A nanobody against a long-chain-fatty-acid–CoA ligase

The binder covers a surface of short helices and connecting loops on a long-chain-fatty-acid–CoA ligase from environmental samples, of which the target sequence may be a single domain. Structures and outcomes here are all computed: a prediction, not an experiment, settles each comparison.

Target: MAALGTKNRMGDEMDEFVEINGTRVEMAELAASVMSELLDRESCAPDDNFFLLGGDSLLAVTAARRLSQKAGRPVAAQDIFLNPTPDELGAFLRTTPVAAHQR

Starting nanobody: QVQLVESGGGLVQAGGSLRLSCAASGFTTNNYVTWWYRQAPGKEREWVAAIVVSIGKTWYADSVKGRFTISRDNAKNTVYLQMNSLKPEDTAVYYCNVFLPLSRFDYEDYWGQGTQVTVSA

Structure prediction before any mutation:
């Protein structure tokens, strides 16, 4: 593993999980958590569409900001429109590069 | 400047059909989302259909699923809402909305002036 490969806490695949407060969280679960927080729901199922549950364009901007911060990856509102379910957005997050550090 | 013009509204009997159009001008990208909203008297505005114009991905509110179809004609920069099997509860002013992302967190948001749809029993 290159020098950057020590970011993972465990031996899981590098881009499937993120660590939140010492706990590994799958990208789809992270997406569902952000969606449920913004929609004031207890949970979102993997195939629940953010917009069908009451999301709108402005909440999508907020979701992108929170996901960018929590996943450490660039996320824009358009990515929410293209991937409106936790499963779809989680898959997008797993393939998105970690935010680049200047060298 | 950006302009949205809705058309195609009118009076129709229950069970009938209408096609609404939302013609956009003043920008050249297809990287935007068009929403159809409706607002009945005394009710909050609600969206009914949406399309990600660049790829044609769509979704519908449960109340219209199976009856309404949103589509696009990118050559005319126009989005359509085909409304079939209309019910009196579909009576509302219908608005198109364009959500145009400019960067990760910056966007522009445009609304048409609305077109009346009235469905009589």
């Amino acid at each position: 593993m290159a020098a950057l490969g020590t970011k993972n806490r465990m031996g899981d695949e590098m881009d499937e999980f993120v660590e939140i407060n010492g706990t590994r969280v799958e990208m789809a679960e992270l997406a569902a958590s952000v969606m449920s927080e913004l929609l004031d729901r207890e949970s979102c199922a993997p195939d629940d569409n953010f917009f069908l549950l009451g999301g709108d364009s402005l909440l999508a901007v907020t979701a992108a900001r929170r996901l960018s911060q929590k996943a450490g990856r660039p996320v824009a509102a358009q990515d929410i429109f293209l991937n409106p379910t936790p499963d779809e957005l989680g898959a997008f997050l797993r393939t998105t590069p970690v935010a680049a550090h200047q060298r | 400047q950006v302009q949205l013009v809705e058309s195609g509204g009118g009076l129709v009997q229950a069970g009938g059909s209408l096609r609404l159009s939302c013609a956009a001008s003043g920008f050249t990208t297809n990287n935007y989302v068009t929403w159809w909203y409706r607002q009945a008297p005394g009710k909050e505005r609600e969206w009914v259909a949406a399309i990600v114009v660049s790829i044609g991905k769509t979704w519908y509110a449960d109340s219209v699923k199976g009856r309404f179809t949103i589509s696009r004609d990118n050559a005319k920069n126009t989005v359509y809402l085909q409304m079939n099997s209309l019910k009196p509860e579909d009576t509302a002013v219908y608005y198109c909305n364009v959500f145009l992302p400019l960067s990760r967190f910056d966007y522009e948001d445009y609304w048409g002036q609305g077109t009346q749809v009235t469905v009589s029993a």

The target presents hydrophobic side chains such as Phe51, Leu58, Val61, Phe81 and Leu82, polar ones such as Ser57, Gln78 and Glu88, and a loop from Pro74 to Ala76. Numbering runs sequentially along each chain, with no antibody scheme. Each step makes substitutions in the nanobody and is compared with the reference, the best design so far.

1. Does V33L with R104I hurt or help predicted binding? It hurts badly, and the pair is dropped. In the reference, Val33 in CDR1 rests against the target's Phe81, and Arg104 in CDR3 lies along its Pro74 and Ala76. One substitution adds bulk and the other removes charge and reach, but the variant cannot be placed reliably, and neither can be singled out.

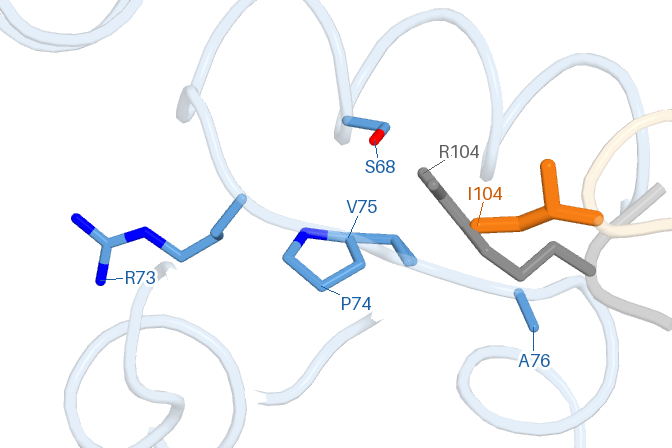
R104I near the target's Pro74, Val75 and Ala76, with the old side chain gray, the new one orange and target residues blue. Dashes in these pictures mark polar contacts in a single prediction; only those that persist from model to model count as bonds in the text.

2. Does Y107R weaken predicted binding? Yes, severely, so Tyr107 stays. This CDR3 ring covers the target's Leu58 and Val61, and with arginine no dependable complex emerges. A flexible, charged side chain is probably a poor cover for that hydrophobic patch.

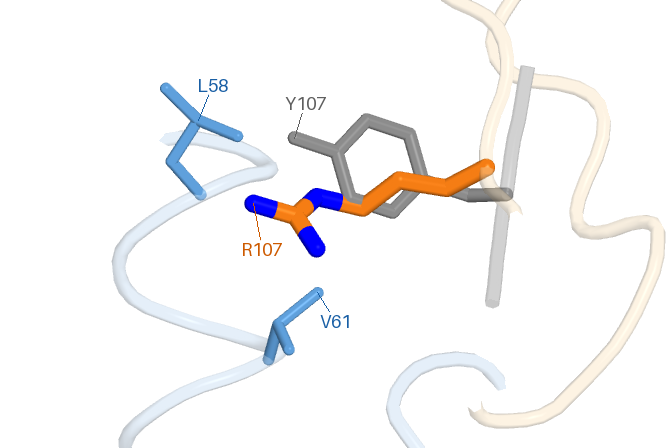
Y107R beside the target's Leu58 and Val61, with the variant laid onto the earlier design's pose.

3. If the budget covers only predicted improvements, does R104K with F105I qualify? It doesn't; expected binding falls steeply, and the reference stands. Lysine keeps the charge of Arg104, while isoleucine replaces the CDR3 ring that leans on the target's Ala64 and Arg65. The binding arrangement becomes uncertain, so keeping the charge is not enough to rescue this pair.

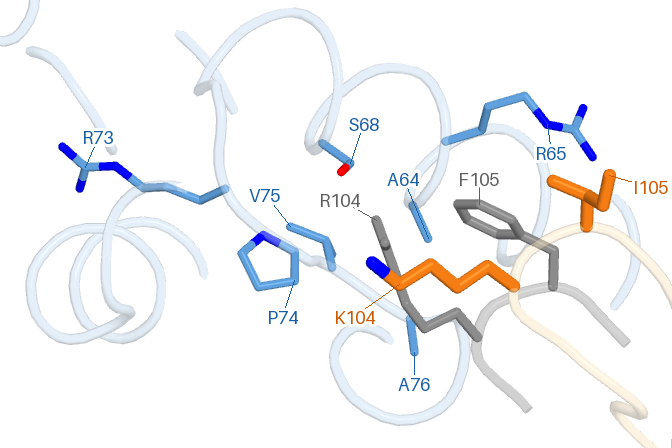
R104K and F105I near the target's Ala64, Arg65, Pro74 and Ala76.

4. Does W59M help or hurt in the model? It helps, and the variant becomes the reference. Trp59 in CDR2 touches the target's Phe51 and Phe81, whereas methionine keeps only Phe51. The lost contact does not explain a gain, though a slimmer, flexible hydrophobic chain may fit here more easily.

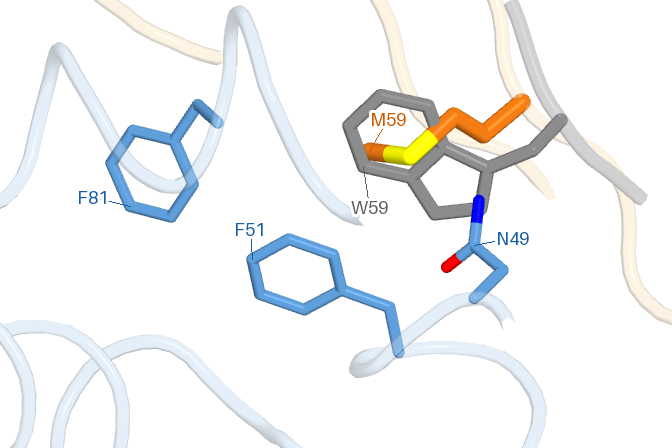
W59M beside the target's Asn49, Phe51 and Phe81.

5. Is V33I with F105L predicted to weaken binding? Yes, greatly, and both are set aside. Isoleucine enlarges the side chain facing the target's Phe81, and leucine removes the aromatic ring beside its Ala64 and Arg65. With no trustworthy structure of the pair, this step alone cannot say which matters.

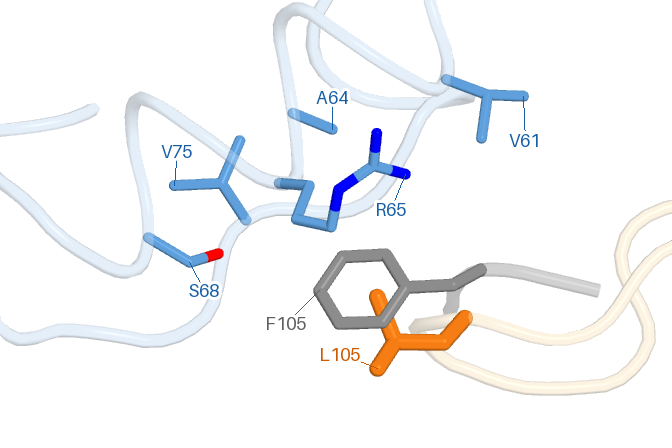
F105L near the target's Val61, Ala64 and Arg65.

6. On a budget reserved for predicted gains, does S54N with I55D make the cut? It doesn't; modelled binding goes down, and the reference is unchanged. In CDR2, Asn54 only grazes the target's Gln78, as serine does. Asp55 still meets the target's Leu82, but sets a charge where isoleucine offers hydrocarbon, a plausible cost that the pair does not isolate. The binder's Phe105 also loses touch with the target's Ala64.

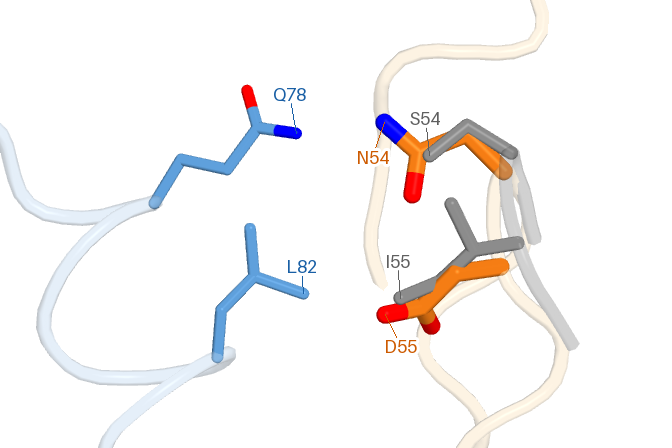
S54N and I55D beside the target's Gln78 and Leu82.

7. Does F105M hurt or help computed binding? It hurts greatly, so phenylalanine remains. Methionine is also hydrophobic, yet replacing the ring against the target's Ala64 and Arg65 leaves the complex without a convincing arrangement. Together with the isoleucine and leucine variants, this suggests that position 105 needs an aromatic shape.

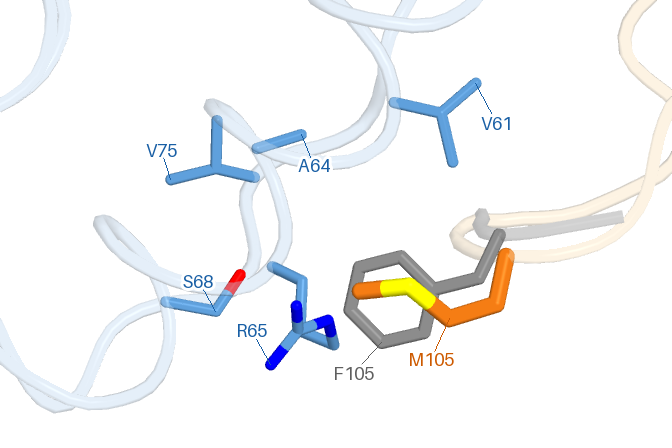
F105M near the target's Val61, Ala64 and Arg65.

8. Does I55L with K57N weaken binding in the prediction? Yes, sharply, and neither is kept. The binder's Ile55 rests on the target's Leu82, and its CDR2 neighbour Lys57 hydrogen-bonds to that residue's backbone. Leucine changes the branching, while asparagine is shorter than lysine and uncharged. The variant finds no reliable position, and the two effects cannot be separated.

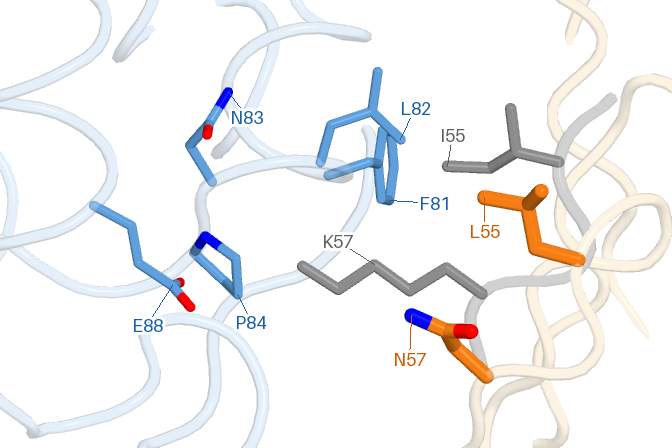
I55L and K57N near the target's Leu82, Pro84 and Glu88.

9. Would K57A earn a place among variants predicted to bind better? It wouldn't; expected binding plunges, and Lys57 stays. Alanine cannot supply the side-chain hydrogen bond to the backbone of the target's Leu82, and the placement of the binder becomes doubtful. Lysine's length and charged tip probably both matter, since in the starting design it also forms a salt bridge with the target's Glu88.

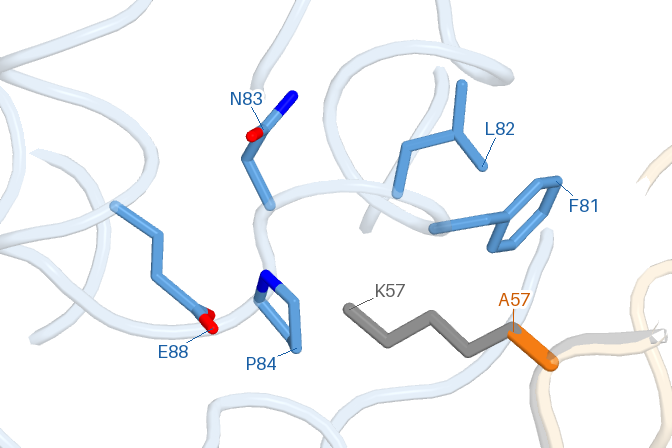
K57A near the target's Leu82, Pro84 and Glu88, with the variant laid onto the earlier design's pose.

10. Is P101L expected to hurt or help? It helps, and joins W59M in the reference. Pro101 in CDR3 hardly reaches the target's Gln78, while leucine settles against both Gln78 and Phe81. The added hydrophobic contact seems to outweigh the losses: the binder's Asn31 gives up its hydrogen bond to Gln78, and its Phe99 and Arg104 leave the target's Ala77 and Val75, respectively.

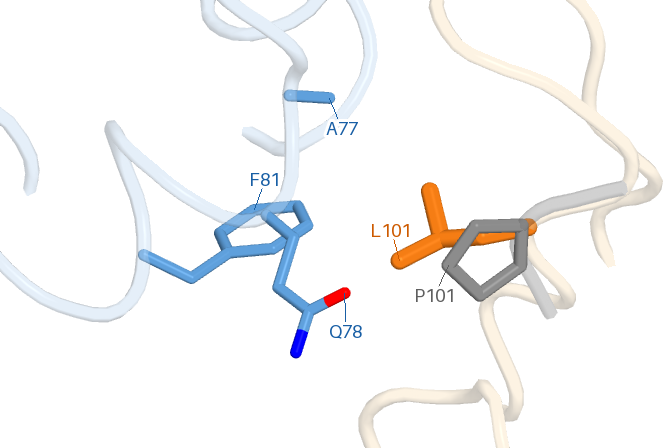
P101L beside the target's Ala77, Gln78 and Phe81.

11. Does R104I with Y107R weaken modelled binding? Yes, by a wide margin, and the reference holds. The pair replaces the arginine along the target's Pro74 and Ala76 and the ring over its Leu58 and Val61, and yields no credible complex. Y107R is very damaging alone in step 2, so this says little about isoleucine at 104.

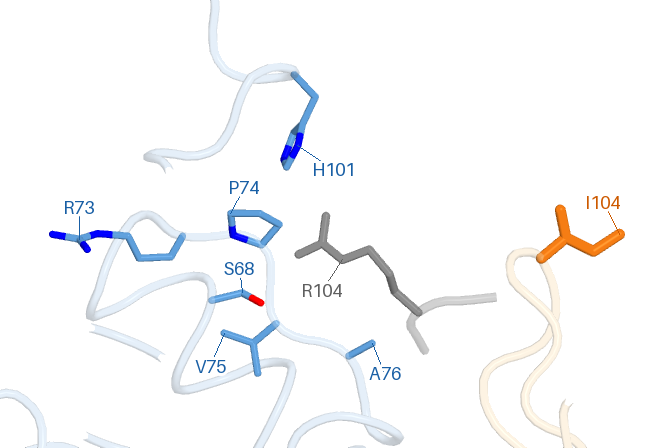
R104I near the target's Pro74, Val75 and Ala76, with the variant laid onto the earlier design's pose.

12. With funds only for predicted improvements, does R104Y with F105Y qualify? It qualifies; computed binding goes up, and both enter the reference. Where arginine touches the target's Pro74 and Ala76, Tyr104 hydrogen-bonds to their backbones and to Asp79, and lies against Pro74, Val75, Ala76, Gln78 and Asp79. Tyr105 stays aromatic but shifts from the target's Ala64 and Arg65 to Ala76. The binder's Phe99 regains the target's Ala77, while its Lys57 loses close packing with Leu82. A ring with a hydroxyl plausibly suits this loop's mix of hydrocarbon and exposed backbone, though the credit belongs to the pair.

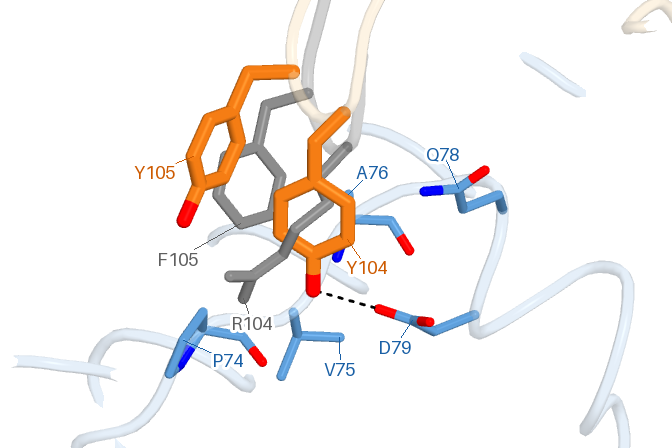
R104Y and F105Y beside the target's Pro74, Ala76 and Asp79, with the old binder laid onto the new pose.

13. Does W35H with L101Q help or hurt predicted binding? It hurts, and is not carried forward. In CDR1, His35 keeps tryptophan's contact with the target's Phe51 and hydrogen bond to Ser57, trading Asp56 for Phe81. Gln101 bonds to the backbone of the target's Gln78 but leaves Phe81. Elsewhere the binder's Asn31 regains Gln78 and its Val52 meets Phe81 and Leu82, while its Met59 loses Phe51 and its Tyr104 loses the bonds to Ala76 and Asp79. The more polar pair may suit this hydrophobic area less well.

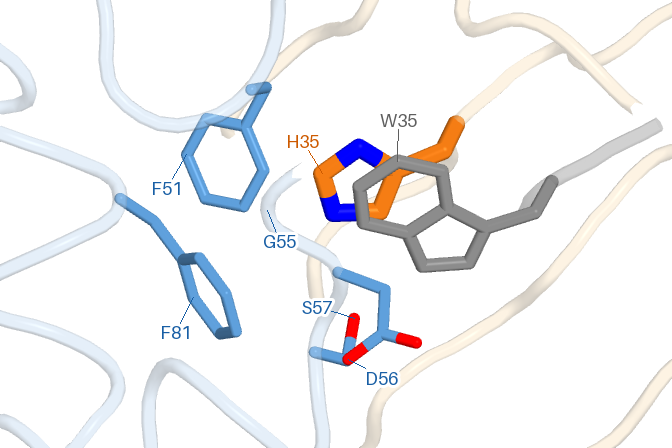
W35H near the target's Phe51, Asp56, Ser57 and Phe81.

14. Does V33I weaken predicted binding? No, it looks unaffected, and the reference keeps valine. Both side chains touch the target's Phe81, so the extra carbon appears tolerated but unrewarded. This points toward F105L as the trouble in step 5, although the reference has since changed.

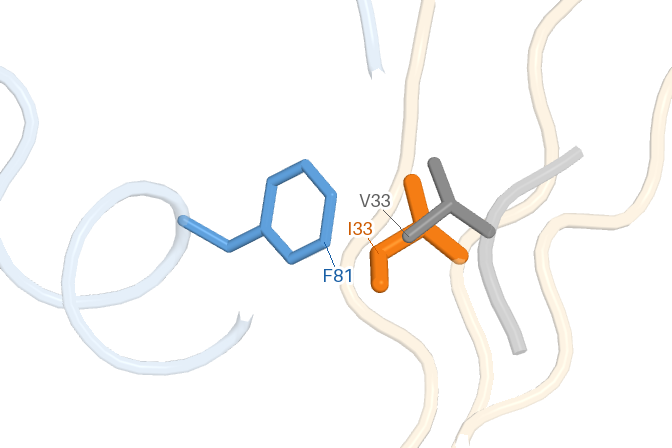
V33I beside the target's Phe81.

15. If only predicted gains are worth paying for, does W35L with I55V qualify? It does; expected binding rises, giving a new reference. Leu35 gives up tryptophan's hydrogen bond to the target's Ser57 and contact with Asp56, and sits against Phe51 and Phe81. Val55 merely brushes the target's Leu82, but the binder's Val52 now meets Phe81 and Leu82, and its Lys57 again lies against Leu82. Smaller hydrophobic side chains may let their neighbours draw closer, though neither substitution is tested alone.

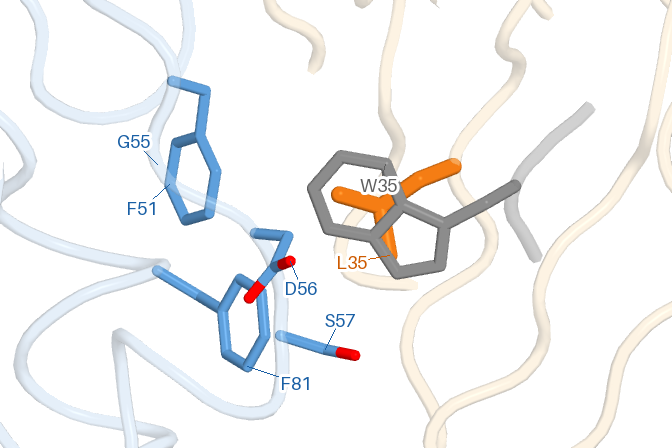
W35L near the target's Phe51, Ser57 and Phe81.

16. Does V33L with D109T hurt or help in the prediction? It hurts heavily, and both are discarded. Leu33 still touches the target's Phe81. Asp109 in CDR3 hydrogen-bonds to the target's Ser57 and rests on Leu58, while threonine scarcely reaches either. That lost bond is a likely cause, but V33L also appears in step 1 and may share the blame.

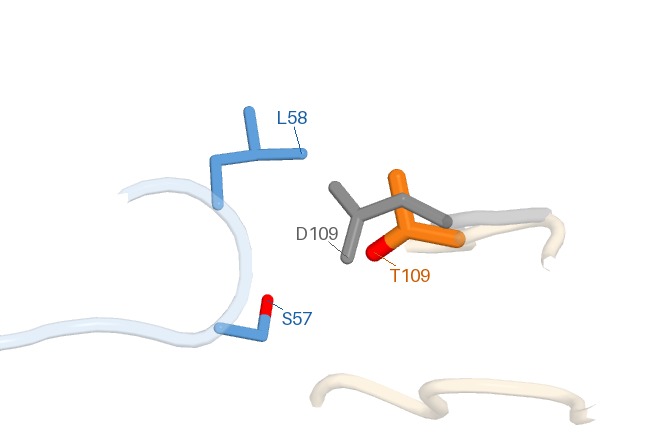
D109T beside the target's Ser57 and Leu58.

The best design comes from step 15 and carries W35L, I55V, W59M, P101L, R104Y and F105Y. It is predicted to bind far better than the start, with a confidently modelled interface.

Final nanobody: QVQLVESGGGLVQAGGSLRLSCAASGFTTNNYVTLWYRQAPGKEREWVAAIVVSVGKTMYADSVKGRFTISRDNAKNTVYLQMNSLKPEDTAVYYCNVFLLLSYYDYEDYWGQGTQVTVSA

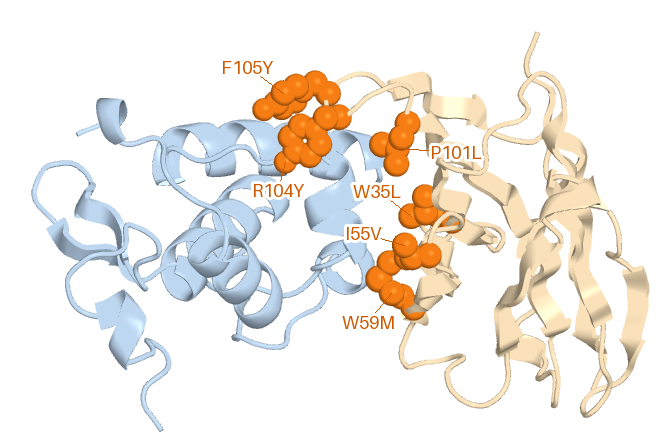
The whole final complex, with the target pale blue, the binder pale orange and side chains that differ from the start as orange spheres.

The predictions favor modest hydrophobic side chains around the target's Phe51, Phe81 and Leu82, supplied by the binder's Val33, Leu35, Val52 and Met59, with Leu101 against the target's Gln78. The binder's Trp47 and Phe99, never varied, add aromatic contacts with Phe51 and Phe81, respectively. Rings are also favored in CDR3: Tyr107 over the target's Leu58 and Val61, Tyr104 bonding to its Pro74–Ala76 loop and Asp79, and an aromatic residue at 105. The polar anchors are the binder's Lys57, reaching the target's Leu82 backbone and Glu88, and its Asn97 and Asp109, bonding to the target's Ser57.

The clearest things to avoid, by these predictions, are shortening Lys57, removing the ring at 105 and putting arginine at 107. Leucine at 33, polar residues at 35, 55 or 101, and threonine at 109 are also suspect, though the evidence against them comes only from paired substitutions.